Interviewer: The target is a co-chaperone protein HscB homolog from Gammaproteobacteria: MFKDKNFFDVFSSPTTFQVDLTALAVQYRELQAQVHPDRVAGGTEQEKLQAIQATSLLNEAYETLQSPQRRAAYLLELQGVDVGQVNQADLSPALLMEQIELREQLEELPRDESALGQLEQLRESIEQRQSDCQASFAKVIEQDNPADAKKHYYEMQYFAKLTAEIESLEEDLLGY

The starting binder is a nanobody of 112 residues: EVQLVESGGGLVQAGGSLRLSCVASGINISNNFMAWYRQPPGNERDWVATIENRNTLYADSVKGRFTVSRDNAKNTLYLQMNSLEPEDTATYYCWDIEDNIWGQGTLVTVSS

Modelled complex:
Amino acid sequence: MFKDKNFFDVFSSPTTFQVDLTALAVQYRELQAQVHPDRVAGGTEQEKLQAIQATSLLNEAYETLQSPQRRAAYLLELQGVDVGQVNQADLSPALLMEQIELREQLEELPRDESALGQLEQLRESIEQRQSDCQASFAKVIEQDNPADAKKHYYEMQYFAKLTAEIESLEEDLLGY
Amino acid sequence: EVQLVESGGGLVQAGGSLRLSCVASGINISNNFMAWYRQPPGNERDWVATIENRNTLYADSVKGRFTVSRDNAKNTLYLQMNSLEPEDTATYYCWDIEDNIWGQGTLVTVSS
């Protein structure tokens, strides 16, 4: 059913970084209803196995495309880039310094509720940087320059990690 | 227990060399985003060097004299300090930026 299709083809979506997540979710539900094993409950064992395999692929494709980080990695892999390999040339000195400075700001915050305002300002700054990295990735991946796109992919991951650290610190400050 | 432990500090004459070690236990620091910082007596903590995978970056004051490296098999970060000057006198800390863990520091004193 989905043999020889990339994940974007499964949803009849352009192979691009920018994705309408609402439309993707609608397509996912419609396709899931079409391929679900319950639709073929009276079928042959081959038909049931094919339905299970199609459902599994559909779920993997959806989970991949709904995540900006996984979607970016998938697009790079389609262009022959192995994102699982460490590549020392992919990070700029400016990014490394920015990460050091942001993490120093987190470390210097008070360990009480007086830090929440500063933490929110820091979160907003980091979210803007992540949005900028995603926009840069989207632009560069369309220009058939996977090395530059991989750079923005790694940048996205570093800012996502800072966001997770901020969320963890917020939980600690609020007493969760 | 998760910790970073620095060692290799001490008293050295100007122009000398020291090699600092930062040994991680309870975590794996292989290829992590790591840094060396130093705090001169009575001053704020200053960035010295950074390593991420094999990418390195140095503060201008130490470039050409200091080298950051690591041995993933030994779970250890190093700072080779050559041509030491009295201004390099400080407590040196390693920081695992990936896991947000600081070491306890090791004192380096460079005499005239």

Which part of the target concerns us?

Designer: A mostly helical surface, running from the target's Val86 to Arg111 and taking in Tyr158, Lys161 and Glu165. The starting nanobody has no reliable placement on the target. All structures and binding changes here come from computation, not measurement. Numbering runs sequentially along each chain, without an antibody scheme.

Interviewer: Take the nanobody's Leu57→Phe, in CDR2. What happens?

Designer: With the start unplaced, Leu57 has no partners to name. The substitution is predicted to weaken binding. The mutant is unplaced too, so contacts offer no explanation.

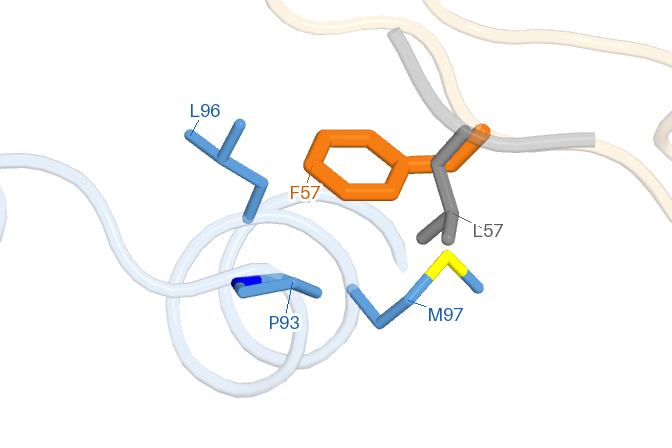
Leu57→Phe with the target's Pro93, Leu96 and Met97; in the close-ups, the old side chain is gray, the new one orange and target residues blue. The close-ups each come from a single predicted structure, whose polar contacts are dashed; the discussion ignores those that don't recur across predictions.

Interviewer: And Phe33→Trp, in the binder's CDR1?

Designer: Phe33 likewise has no dependable contacts. The larger ring is expected to reduce affinity, and the docking stays too uncertain to say why.

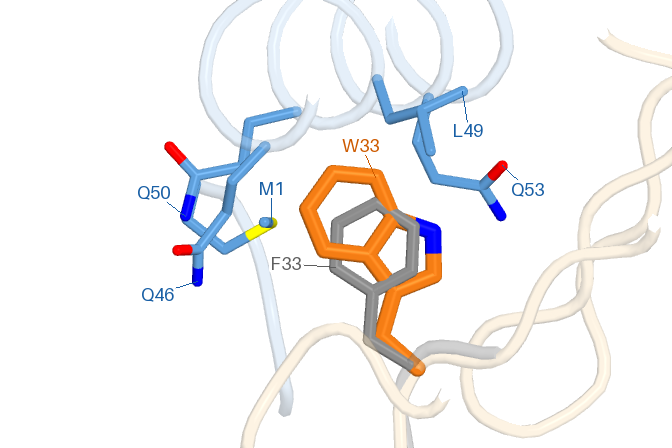
Phe33→Trp, with the old binder laid onto the new pose, near the target's Gln46, Leu49, Gln50 and Gln53.

Interviewer: What about Glu52→Trp, in CDR2?

Designer: This trades an acid with no assigned partner for a bulky aromatic. It is predicted to weaken binding, again without a trustworthy structure to interpret.

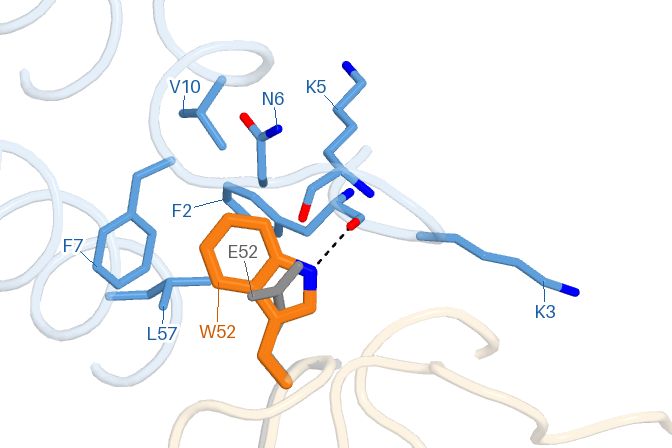
Glu52→Trp, with the old binder laid onto the new pose, near the target's Phe2, Lys3, Asn6 and Phe7.

Interviewer: In CDR3, what does Trp95→Met do?

Designer: It replaces a rigid ring, whose contacts are unknown, with a flexible chain. That is expected to reduce affinity. No convincing placement emerges, and the starting sequence remains the current lead.

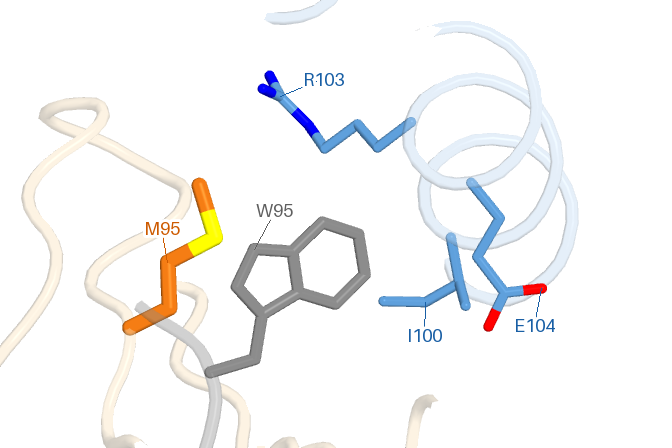
Trp95→Met with the target's Ile100, Arg103 and Glu104.

Interviewer: And Ile97→Leu, in the same loop?

Designer: Ile97 has no established contacts either, and the substitution only moves a branch along the side chain. It is predicted to strengthen binding greatly, and this mutant becomes the current lead. The nanobody now has a credible pose, with Leu97 resting against the target's Ile100 and Arg103 and making a backbone hydrogen bond to Arg103. Isoleucine branches right beside the backbone, while leucine branches one carbon farther out. That may let the loop approach the helix more closely, with leucine's tip meeting Ile100 and the nonpolar stem of the arginine.

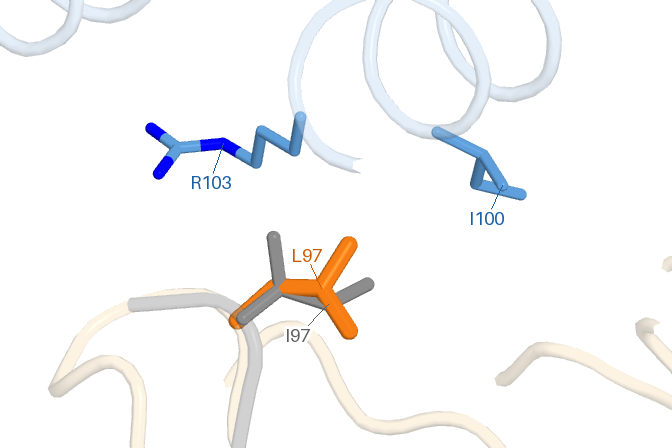
Ile97→Leu with the target's Ile100 and Arg103.

Interviewer: With Leu97 carried forward, how does Phe33→Val fare?

Designer: In the current lead, Phe33 lies against the target's Leu96, Gln99, Ile100 and Tyr158. Valine is expected to reduce affinity sharply. The pose becomes unreliable, probably because such a short side chain cannot span the largely hydrophobic patch that the ring covers.

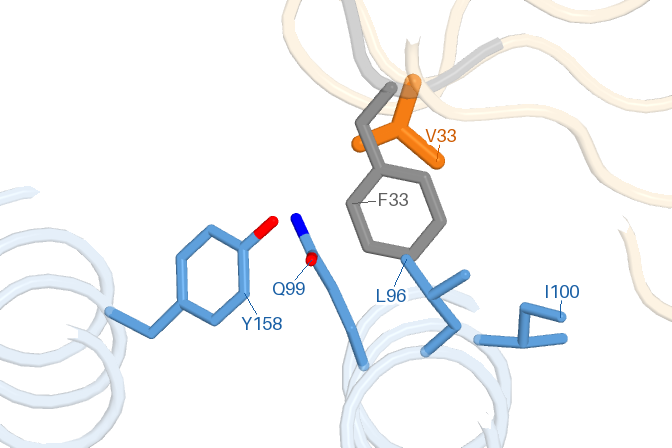
Phe33→Val with the target's Leu96, Gln99, Ile100 and Tyr158.

Interviewer: What of Arg54→Met, in CDR2?

Designer: The binder's Arg54 only grazes the target's Asn87. The substitution is predicted to weaken binding severely, and the nanobody no longer docks convincingly. So faint a contact doesn't explain the loss. The charge, or an influence on loop shape, could matter, but that is conjecture.

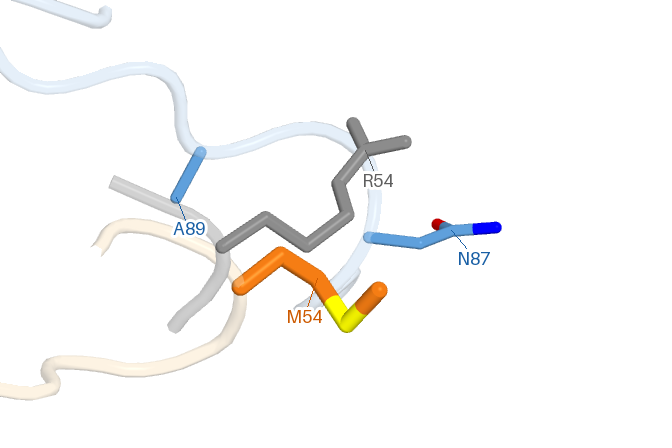
Arg54→Met with the target's Asn87 and Ala89.

Interviewer: And Leu97→Gln?

Designer: Leu97 has its packing with Ile100 and Arg103, plus the backbone hydrogen bond. A large drop in affinity is expected with glutamine. There is no dependable pose, and I infer that a polar amide is a poor partner for Ile100. Since isoleucine also fares far worse than leucine, the position seems to need both a nonpolar side chain and a particular shape.

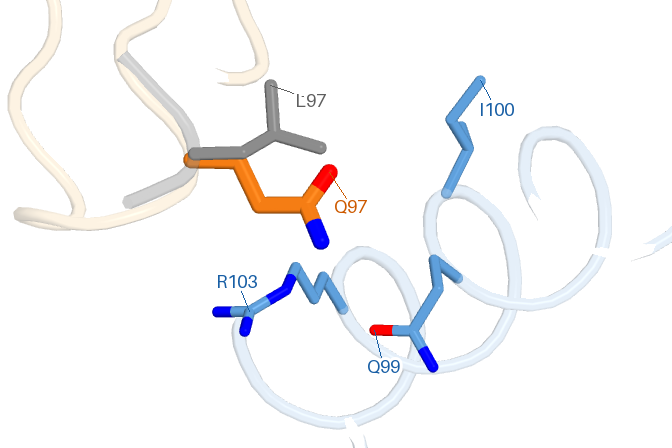
Leu97→Gln, with the mutant laid onto the earlier design's pose, beside the target's Gln99, Ile100 and Arg103.

Interviewer: What does Glu52→Trp do in the Leu97 background?

Designer: Here Glu52 touches the target's Leu91 and Leu96 and hydrogen-bonds to Tyr158. Tryptophan is predicted to weaken binding substantially, the same direction as in the starting sequence. The placement turns uncertain. Tryptophan cannot accept a hydrogen bond from the tyrosine hydroxyl as a carboxylate can, and its bulk may crowd the leucines.

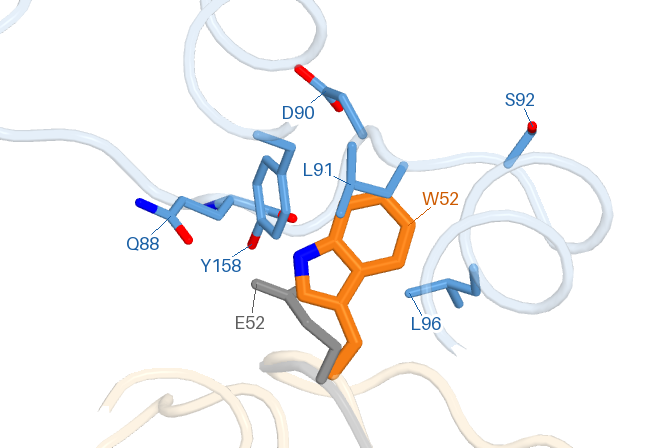
Glu52→Trp, with the mutant laid onto the earlier design's pose, beside the target's Leu91, Leu96 and Tyr158.

Interviewer: How about Asn55→Val, also in CDR2?

Designer: The binder's Asn55 sits against the target's Leu96. Valine is expected to enhance affinity, so the current lead now carries both Val55 and Leu97. Val55 keeps Leu96 and adds Gln88 and Leu91, in a target loop. A compact nonpolar group probably suits those leucines better than an amide, which pays a price for shedding water. The interface also adjusts elsewhere: the binder's Trp95 gains contact with Glu104, while its Glu52 loses touch with Leu91.

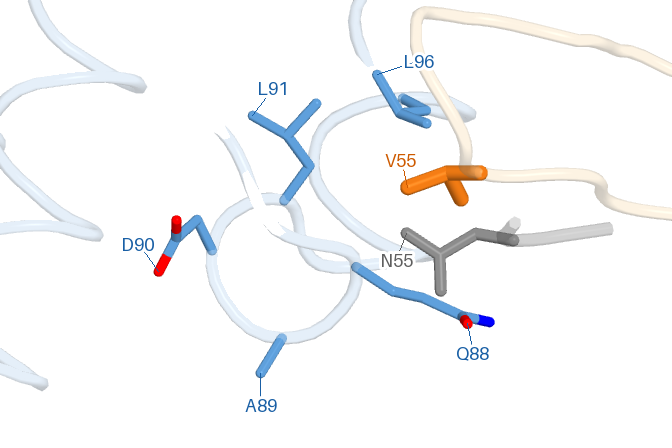
Asn55→Val with the target's Gln88, Leu91 and Leu96.

Interviewer: From there, what does Trp95→Asp do?

Designer: Trp95 lies across the target's Arg103, Glu104 and Glu107. The substitution is predicted to weaken binding by a wide margin. Asp95 puts a negative charge close to Glu107, and the binder's Leu97 loses contact with Ile100. Repulsion likely contributes, but neutral methionine is also unfavorable in the starting sequence, so the broad ring itself probably matters. It can cover the carbon stems of these charged side chains.

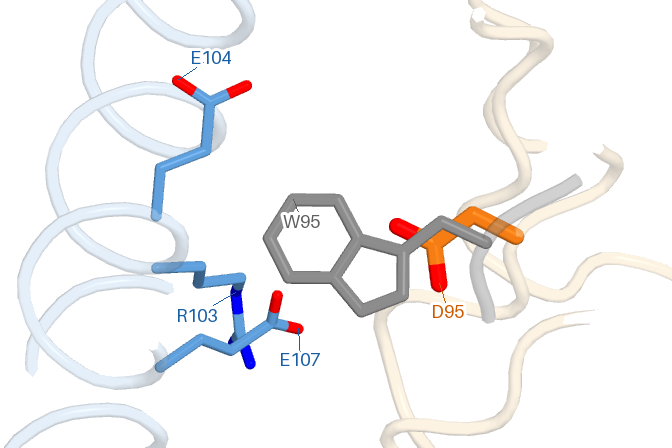
Trp95→Asp with the target's Arg103, Glu104 and Glu107.

Interviewer: And Leu57→Phe in this background?

Designer: Leu57 now nestles against the target's Pro93, Leu96 and Met97. Phenylalanine is expected to reduce affinity, as it is in the starting sequence. The ring keeps Pro93 and Leu96 but exchanges Met97 for Ser92. The binder's Thr56 gains a backbone hydrogen bond to Gln88, yet Glu52 and Val55 both come away from Leu96. The bigger side chain seems to shift CDR2, costing its neighbors their hydrophobic packing.

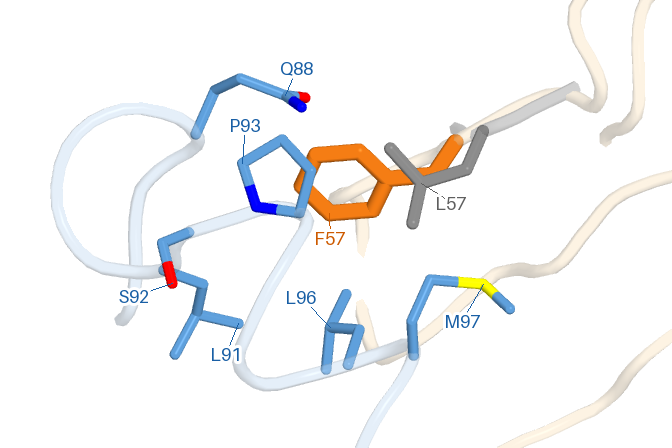
Leu57→Phe with the target's Ser92, Pro93, Leu96 and Met97.

Interviewer: What about Phe33→Leu?

Designer: Phe33 still touches Leu96, Gln99, Ile100 and Tyr158. Binding is predicted to weaken greatly. Leu33 merely brushes the target's Gln99 and Arg103, leaving the hydrophobic partners behind. Taken with valine, and with tryptophan in the starting sequence, this suggests that the size and flat shape of phenylalanine count, beyond its hydrophobicity.

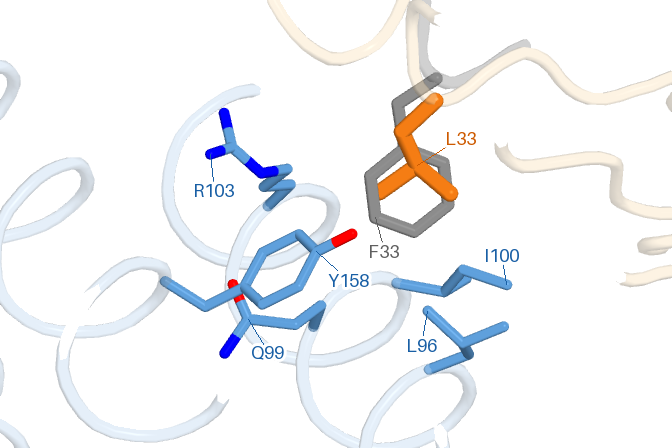
Phe33→Leu with the target's Leu96, Gln99, Ile100, Arg103 and Tyr158.

Interviewer: And Thr50→Ser, in CDR2?

Designer: The binder's Thr50 contacts the target's Ile100, and serine is threonine without its methyl group. The substitution is expected to reduce affinity steeply. The nanobody adopts a different pose, with Ser50 hydrogen-bonded to the target's Gln53, outside the site. The methyl may help hold the binder on Ile100, though such a rearrangement makes the cause hard to pin down.

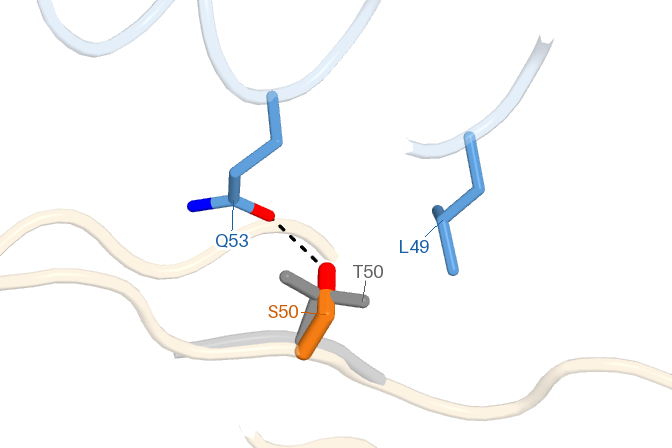
Thr50→Ser, with the old binder laid onto the new pose, near the target's Leu49 and Gln53.

Interviewer: What does Leu57→Val do?

Designer: It shortens the side chain that meets Pro93, Leu96 and Met97, and it is predicted to weaken binding. Val57 has the same partners, so the contacts alone don't show why. It may fill the space less snugly. With phenylalanine also unfavorable, leucine looks like the best size of those tried.

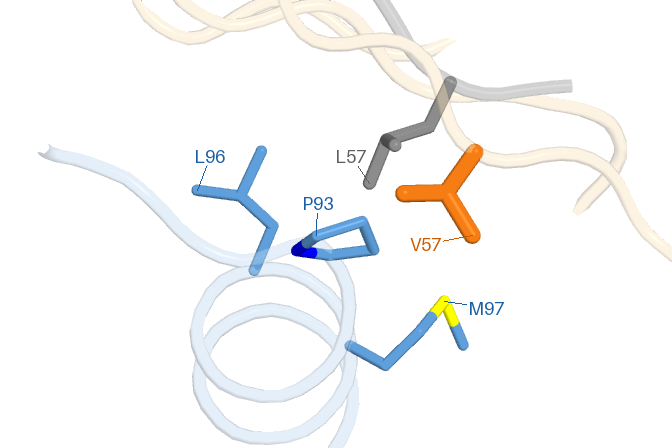
Leu57→Val with the target's Pro93, Leu96 and Met97.

Interviewer: Which design comes out best overall?

Designer: The one with Ile97→Leu and Asn55→Val: EVQLVESGGGLVQAGGSLRLSCVASGINISNNFMAWYRQPPGNERDWVATIENRVTLYADSVKGRFTVSRDNAKNTLYLQMNSLEPEDTATYYCWDLEDNIWGQGTLVTVSS

It is predicted to bind far more strongly than the start, although confidence in its modelled interface is only moderate.

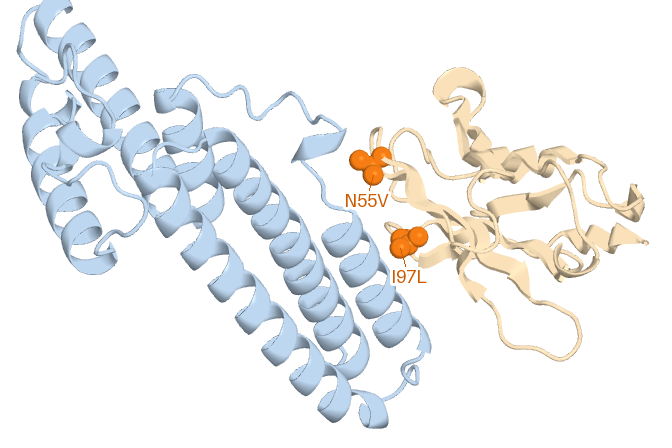
The whole final complex, with the target pale blue, the binder pale orange and the side chains that differ from the start as orange spheres.

Interviewer: So what does this target want from a binder?

Designer: The predictions favor closely fitted nonpolar side chains around the target's Leu91, Leu96, Met97 and Ile100. On the binder, that means phenylalanine at 33, leucine at 57 and 97, a compact hydrophobe such as valine at 55, and threonine at 50. They also favor Trp95 across Arg103, Glu104 and Glu107, and Glu52 hydrogen-bonded to Tyr158.

Other modelled contacts are untested by substitution. The binder's framework contributes Trp47 against Met97 and Ile100, and hydrogen bonds from Tyr37 to Glu104 and Trp102 to Glu107. Its Asn53 meets Val86 and Leu91, and its Glu98 forms a salt bridge with Lys161.

The predictions argue against resizing binder positions 33 and 57, trimming 50, adding bulk at 52, or placing an amide at 97 or an acid at 95. They also favor keeping Arg54, however marginal its contact looks.